# Designing an antibody Fv against ribosomal protein L23

The target was 50S ribosomal protein L23 from the PVC group: MKDDVDRQYTLRVDVRANKHQIRQAVEELFPKVKVASVNTSRMNGKTKRARTRVAGRTSDWKKAVITLKEGEIELL

The starting Fv, numbered sequentially along its heavy (H:) and light (L:) chains, was: VH: QVQLQESGPGLVKPSQTLSLTCSFSGFKLQYFFNPIGWIRQPSGKGLEWLAYILPHGYTAYNPSLKSRLTISKDTSKNQVSLKITSVTAADTAVYFCARTKNLQFAYWGQGTLVTVSS VL: DIQMTQSTSSLSASVGDRVTITCRASQRISEIFAWYQQKPGKAVKLLIYYVSYLESGVPSRFSGSGSGTDYTLTISSLQQEDFATYFCQQFSKGRYTFGQGTKLEIK

A model of the two together, with the target as the first chain:
């Protein structure tokens, strides 16, 4: 049984997604869920530290903190 | 560079179980809205979504097929697998795996043909 | 379940033409809607996502629009490499549905 006070979820999403799109994605993916708020932060891609001589870089992404008013997202 | 490659049996007899594996590289199955899914295409026909799996193990299935489908992942091997039980000739198709970005299928494998025949 | 209908299965056009491909949903759908291009022997390619956003590397002659139940893909000046089959796709209530496809052929 999950604790209702754990109604916040932190997700990694595409940087081009806005708060409206993120809310839609959550509610379409989990139809019994209703989102109360979405808070976002843009996160810069990291330069990978390579064991080889070739440096690589991860893509930029967006951190989304989702607060629910109904339902829950089952996370393993 | 994101890559996905399907592997499968090529030929399967009716009533048997079809098993497919998607091997991927250039990413990890770790971002919430970036599930990997399976889509099939019978010869000369359209695309049919079969299933997807999220990084934390949530699965979803096409309801017309869901009693016969099982999708699973092996994170240590960078693999996602699909099983289809009790196959018939209607299951003959090219099978694609694809990775999503924000739930849209942005990266596709080349597909693998599976023929169901006696 | 939501059905996506591309009423035209095959469309003939010439290089330089403006081409519009339509897709209709059986009910209102979310903005999680995309267009895909498929050529024989090649991987399927995402063109447009979230109704109207252009995927990276896709030429600007492609555009998408629509809302509710009616959606369109437009190619403003058709090029030789654009002859392919085009599929629409929706995502609502945890499920994907594709349109049946529109094959764009040389006139």
């Amino acid at each position: 049984m999950k604790d209702d006070v754990d109604r916040q979820y932190t997700l990694r999403v595409d940087v081009r997604a806005n708060k409206h799109q993120i809310r839609q994605a959550v509610e379409e993916l989990f139809p019994k869920v209703k989102v109360a708020s979405v808070n976002t932060s843009r996160m810069n891609g990291k330069t990978k530290r390579a064991r080889t001589r070739v440096a690589g870089r991860t893509s930029d992404w967006k951190k989304a903190v989702i607060t629910l008013k109904e339902g829950e997202i089952e996370l393993l | 560079q994101v890559q996905l490659q399907e592997s499968g049996p090529g030929l399967v007899k009716p009533s048997q179980t079809l098993s497919l594996t998607c091997s991927f590289s250039g990413f990890k199955l770790q971002y919430f809205f970036n599930p990997i899914g399976w889509i099939r295409q019978p010869s000369g026909k359209g695309l049919e979504w079969l299933a997807y799996i999220l990084p934390h193990g949530y699965t979803a299935y096409n309801p017309s097929l869901k009693s016969r489908l099982t999708i699973s992942k092996d994170t240590s091997k960078n693999q996602v697998s699909l099983k289809i039980t009790s196959v018939t000739a209607a299951d003959t198709a090219v099978y694609f795996c694809a990775r999503t970005k924000n739930l849209q299928f942005a990266y596709w494998g080349q597909g693998t043909l599976v023929t169901v025949s006696s | 379940d939501i059905q996506m209908t591309q009423s035209t299965s095959s469309l003939s056009a010439s290089v330089g033409d403006r081409v519009t491909i339509t897709c209709r949903a059986s009910q209102r759908i979310s903005e999680i809607f995309a267009w895909y291009q498929q050529k024989p022997g090649k991987a399927v390619k995402l063109l447009i996502y979230y109704v109207s956003y252009l995927e990276s590397g896709v030429p600007s002659r492609f555009s998408g629009s629509g809302s509710g139940t009616d959606y369109t893909l437009t190619i403003s000046s058709l090029q030789q490499e654009d002859f392919a089959t085009y599929f629409c796709q929706q995502f609502s209530k945890g499920r994907y549905t594709f349109g049946q496809g529109t094959k764009l052929e040389i006139k």

All structures and changes in binding described here were predicted by computation, not measured.

## Trial 1: H:K101N

The first replacement put asparagine in place of H:K101, a CDR-H3 lysine lying close to the target's positively charged R16.

The prediction was that H:K101N likely favored complex formation, and it became the baseline. The asparagine only grazed target D14 and R16, so the gain probably came from relieving repulsion between like charges.

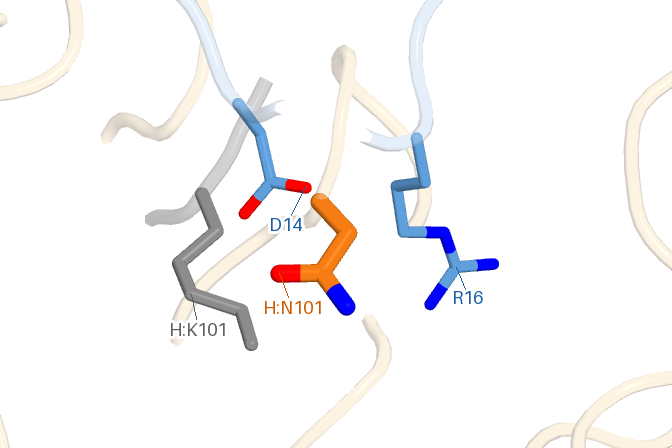
H:K101N beside target D14 and R16, with the old side chain gray, the new one orange and target residues blue. The close-ups each come from a single predicted structure, whose polar contacts are dashed; the text counts only contacts that most of the models share.

## Trial 2: H:H56D and H:N101S

H:H56 in CDR-H2, which brushed target L75 and L76, became aspartate. H:N101, near target D14 and R16, became serine.

On evaluation, this binder was predicted to bind about as strongly as the baseline, which stayed. The aspartate packed against target L76 and hydrogen-bonded to its backbone, while the serine skimmed target R16. Elsewhere, L:Y50 lost a hydrogen bond to the backbone of target Q21, so gain and loss may have cancelled.

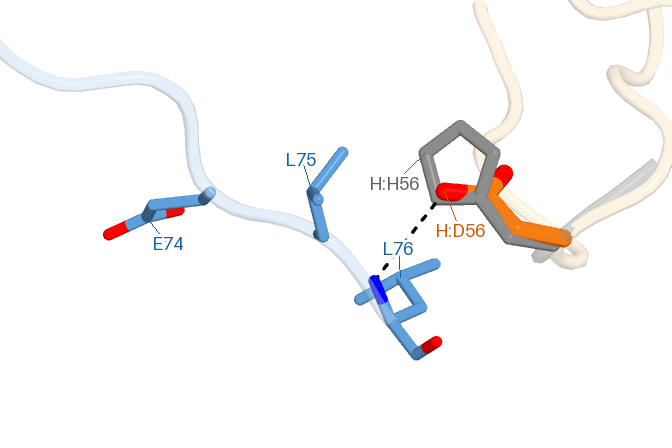
H:H56D with target E74, L75 and L76.

## Trial 3: H:N102L and L:K93N

Leucine replaced H:N102 in CDR-H3, which hydrogen-bonded to target Q21. Asparagine replaced L:K93 in CDR-L3, which rested on target P31 and bonded to target E28 through its own backbone.

Following these replacements, the binder was predicted to bind more strongly, and both entered the baseline. The leucine traded the hydrogen bond for packing against target A17 and Q21, while H-bonding and packing at L:93 were unchanged. That suggested a benefit from the nonpolar leucine, although this trial could not separate the two.

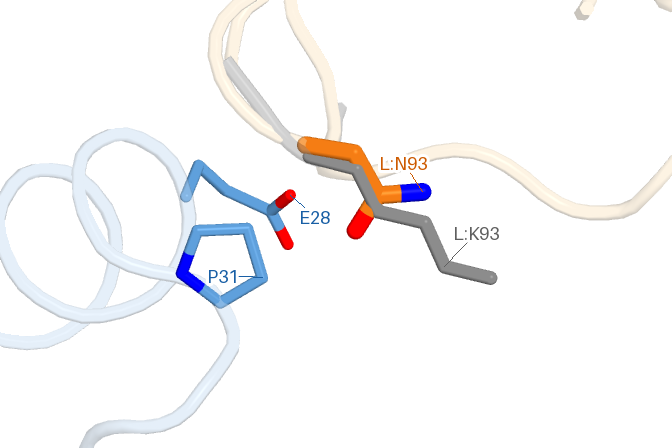
L:K93N with target E28 and P31.

## Trial 4: H:Y58K

H:Y58 in CDR-H2 lay against target F30 and was changed to lysine.

Where H:Y58K was made, predicted affinity was preserved, and the baseline kept its tyrosine. Lysine also lay against target F30, its long hydrocarbon stem plausibly standing in for the ring.

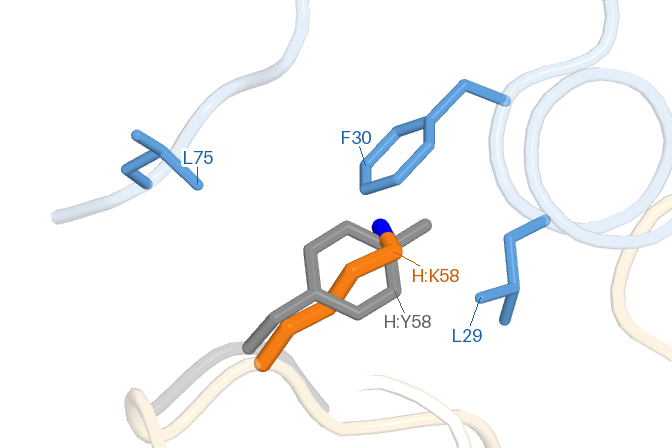
H:Y58K with target L29, F30 and L75.

## Trial 5: H:F32E and L:Y53F

H:F32 in CDR-H1 nestled against target L11 and F30 and shared a backbone hydrogen bond with target R12. It became glutamate, while L:Y53 in CDR-L2, at the fringe of target N18 and Q21, became phenylalanine.

The pair seemed not to matter for predicted binding and was not kept. L:F53 remained peripheral, but the glutamate had no stable contact. H:Y31 also lost its packing with target V13 and W61, and H:F33 with target V13. The contacts did not explain why these losses were tolerated.

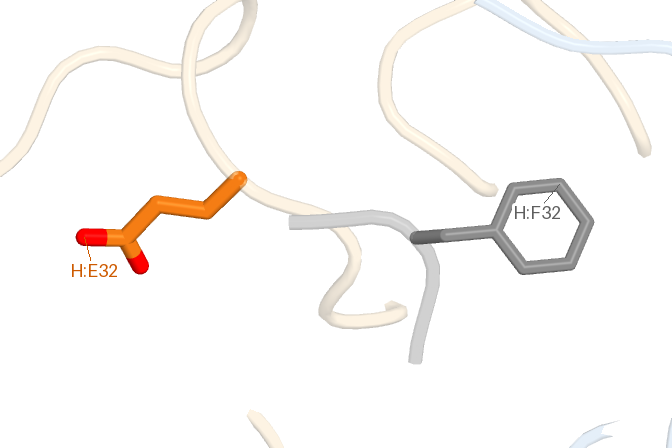
H:F32E, with the old binder overlaid on the new pose and no target residue near enough to draw.

## Trial 6: H:N34Q and H:L102N

H:N34 in CDR-H1, which just reached target D14, was lengthened to glutamine. H:L102, packed against target A17 and Q21, returned to asparagine.

Were the binder to take on both, the predicted result would be a loss of binding, so the baseline stood. The glutamine still only skimmed target D14, and the asparagine hardly met target A17 or Q21. Losing the leucine's packing was the likelier cause, consistent with trial 3, though H:N34Q could have contributed.

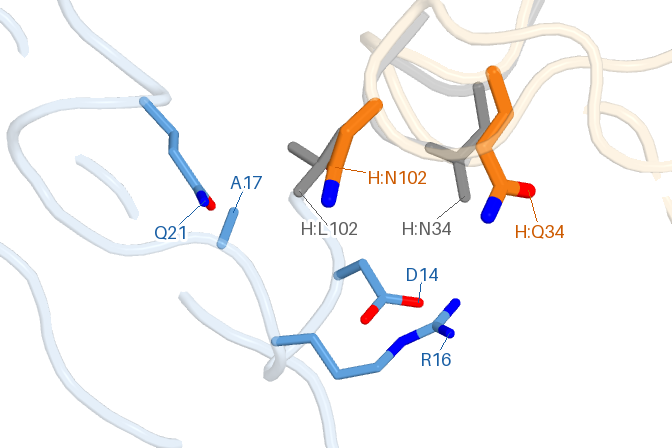
H:L102N and H:N34Q with target D14, R16, A17 and Q21.

## Trial 7: H:Y58F, H:L103F, L:E31R and L:F91Y

Phenylalanine replaced both H:Y58, on target F30, and H:L103, on target A25 and L29. Arginine replaced L:E31 in CDR-L1, which hydrogen-bonded to target H20 and leaned on Q24. Tyrosine replaced L:F91 in CDR-L3, which covered target E28 and L29.

As modelled, this set likely disfavored complex formation, and it was dropped. H:F58 shifted to target L29 and H:F103 kept the leucine's partners, but L:R31 lost the hydrogen bond. L:Y91 and H:Y52 both let go of target L29, and H:F33 of target I22, although L:S30 gained packing on target Q24. A poorer fit along the target's helix may have been responsible, but no single replacement could be blamed.

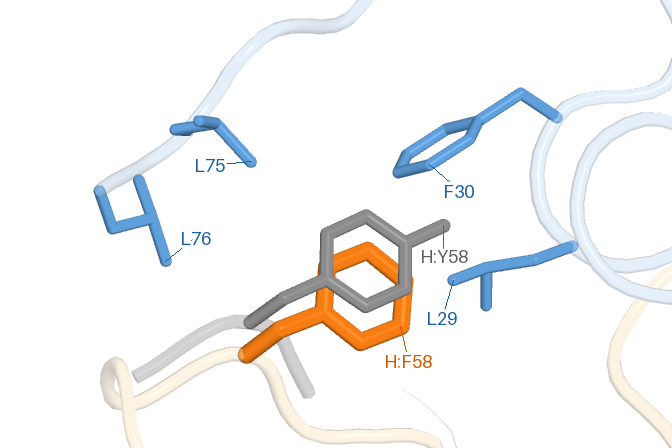
H:Y58F with target L29, F30, L75 and L76.

## Trial 8: H:H56Y

Tyrosine took the place of H:H56, which made glancing contact with target L75 and L76.

Once evaluated, this binder was expected to bind about as strongly as the baseline, and histidine stayed. The larger ring merely brushed target L76, apparently finding little extra surface to cover.

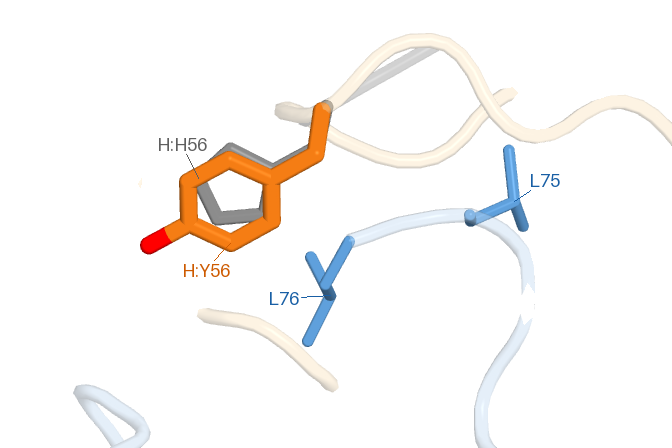
H:H56Y with target L75 and L76.

## Trial 9: H:K28S, H:Y58K, L:S92T and L:R95L

H:K28 in CDR-H1 and L:R95 in CDR-L3, neither in lasting contact with the target, became serine and leucine. H:Y58, on target F30, again became lysine, and L:S92, grazing target E28, became threonine.

Following these four replacements, the binder bound more strongly in the prediction, and all were carried forward. Each new residue had the same contacts, or lack of them, as the old one, which left the gain unexplained. H:Y58K alone had been neutral, so the other replacements or the combination probably mattered.

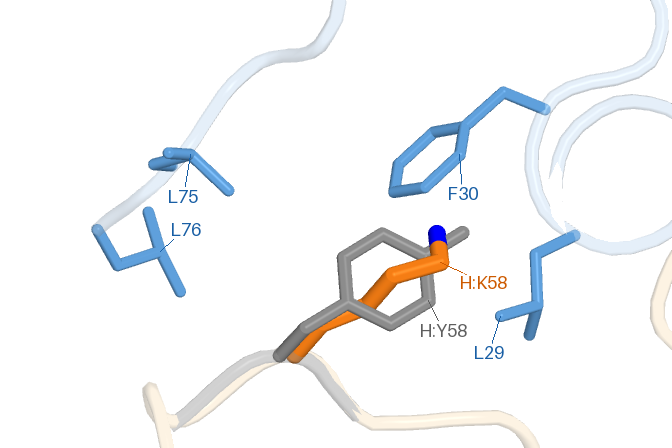
H:Y58K with target L29, F30, L75 and L76.

## Trial 10: H:P35A

H:P35 in CDR-H1, which had no persistent contact with the target, became alanine.

With H:P35A in place, computed affinity climbed, giving a new baseline. Alanine did not engage the target either, but H:K58 gained packing on target L29 while H:L103 lost it. Proline restricts the backbone, so its removal may have let the loops settle differently.

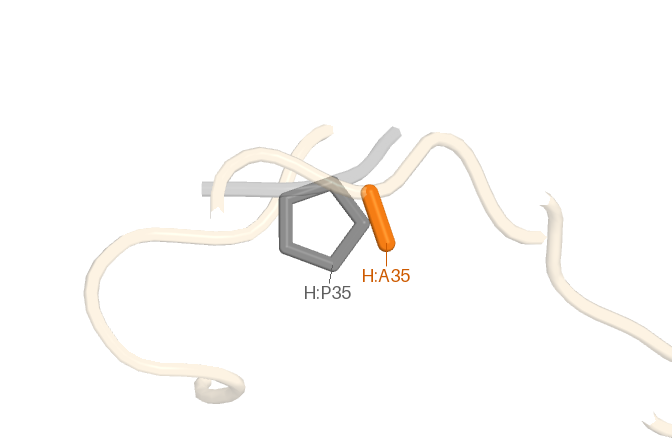
H:P35A, with no target residue near enough to draw.

## Trial 11: H:Y31E, L:S30H, L:Y50N and L:N93R

H:Y31, against target R12 and W61, became glutamate, and L:S30, against target E28, became histidine. L:Y50, which lay on target Q21 and bonded to its backbone, became asparagine. L:N93, contacting target E28 and P31, became arginine.

Together these seemed to make no difference to predicted binding, and none was kept. L:H30 added a hydrogen bond to target E28, L:N50 kept its packing but lost its bond, and L:R93 preserved the earlier contacts. H:E31 packed against target R12 and V13 but brought a negative charge near target D14. These effects may have offset one another.

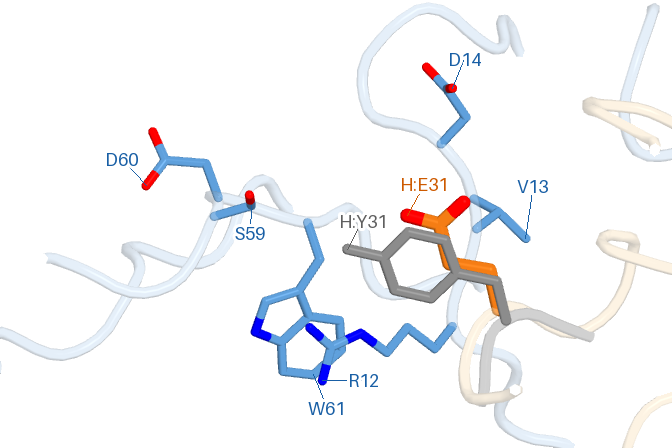
H:Y31E with target R12, V13, D14, S59, D60 and W61.

## Trial 12: L:Y50W

L:Y50 in CDR-L2, packed against and hydrogen-bonded to target Q21, was enlarged to tryptophan.

Were the binder to adopt L:Y50W, the expected result would be essentially no change in binding, so tyrosine remained. Tryptophan spread across target Q21, Q24 and A25, and L:E31 gained a backbone hydrogen bond to target Q24. Losing the tyrosine's bond, and H:F33's packing on target L11, perhaps balanced those gains.

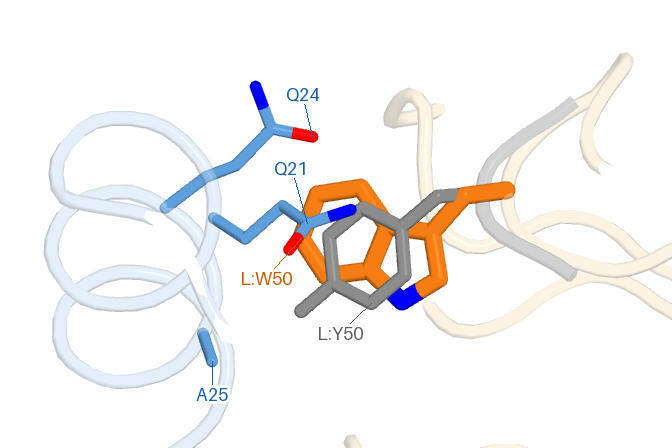
L:Y50W with target Q21, Q24 and A25.

## Trial 13: L:N93K

L:N93, which rested on target P31 and made a backbone hydrogen bond to target E28, reverted to lysine.

By prediction, L:N93K likely left complex formation unaffected, and the baseline held. Both contacts survived, as might be expected when the bond uses the binder's backbone. This pointed further to H:N102L as the source of the gain in trial 3.

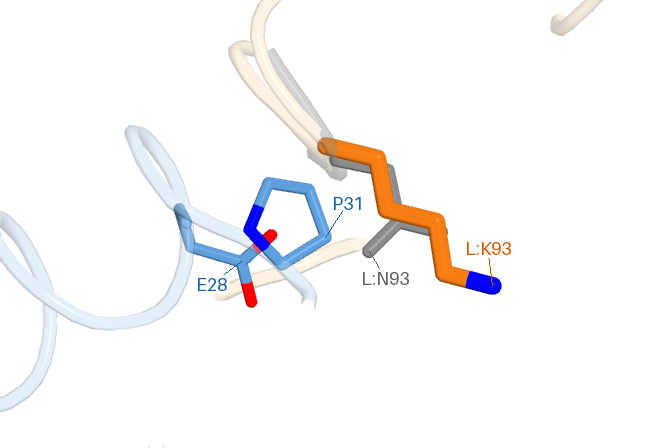
L:N93K with target E28 and P31.

## Trial 14: H:H56D

H:H56, by now packed against target L75, became aspartate, this time with no accompanying replacement.

Evaluation gave about the same predicted binding strength as the baseline, which was retained. The aspartate only skirted target E74, L75 and L76, without the hydrogen bond of trial 2, and H:Q30 lost its packing on target R12. Contact with the target's tail appeared to count for little here.

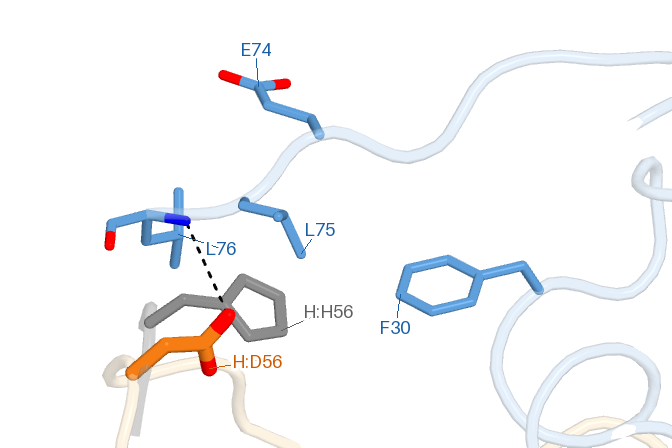
H:H56D with target F30, E74, L75 and L76.

## Trial 15: L:E31K

Lysine reversed the charge of L:E31, which lay against target H20 and hydrogen-bonded to it.

Following L:E31K, the binder was predicted to bind about as strongly as before, and glutamate stayed. Lysine left target H20 and only grazed Q24, while H:H56 lost its packing on target L75. The hydrogen bond therefore seemed dispensable, and its loss alone was unlikely to explain trial 7.

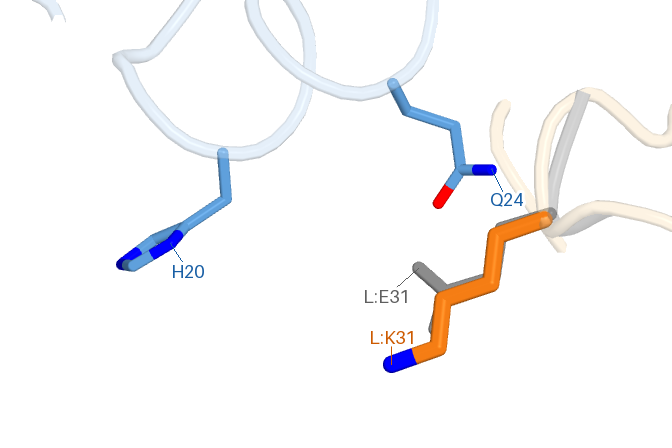
L:E31K with target H20 and Q24.

## The final design

The best design was the baseline set in trial 10: VH: QVQLQESGPGLVKPSQTLSLTCSFSGFSLQYFFNAIGWIRQPSGKGLEWLAYILPHGKTAYNPSLKSRLTISKDTSKNQVSLKITSVTAADTAVYFCARTNLLQFAYWGQGTLVTVSS VL: DIQMTQSTSSLSASVGDRVTITCRASQRISEIFAWYQQKPGKAVKLLIYYVSYLESGVPSRFSGSGSGTDYTLTISSLQQEDFATYFCQQFTNGLYTFGQGTKLEIK

It carried H:K28S, H:P35A, H:Y58K, H:K101N, H:N102L, L:S92T, L:K93N and L:R95L. Its predicted binding was far better than that of the starting Fv, and its interface was modelled with confidence.

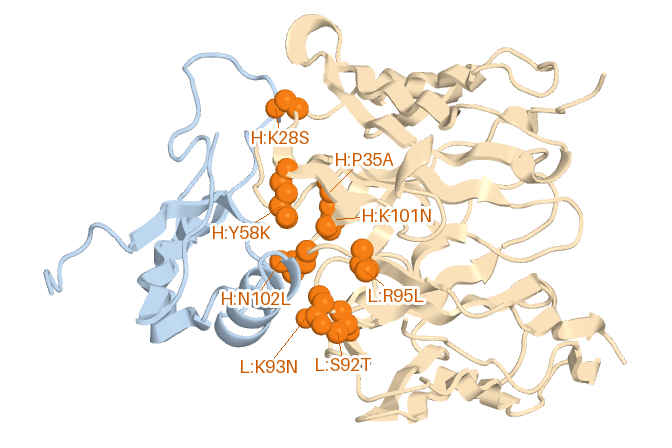
The final complex, with the target pale blue, the binder pale orange and side chains that differ from the start as orange spheres.

## What this target wants from a binder

The predictions favored nonpolar coverage of the target's helix and neighboring strand. H:F33 spanned target L11, V13, A25, V26 and L29, with H:L103 also on A25. H:Y52, H:L54, H:K58 and L:F91 converged on target L29. Hydrogen bonds from the backbone of L:N93 and L:G94 held target E28, and H:Q30 and H:F32 bonded to target R12. Most of these positions were never varied alone, so their importance was inferred from the structure.

The clearest preferences lay in CDR-H3: a small neutral side chain at H:101, beside target R16, and probably leucine at H:102, against target A17 and Q21. Alanine was favored over proline at H:35 despite making no steady contact. H:56, H:58, L:31, L:50 and L:93 tolerated the single replacements tried, and extra contacts did not reliably improve predicted binding.

The predictions argued against a positive charge at H:101, and against combinations that gave up the packing at H:102 or loosened the cluster around target L29.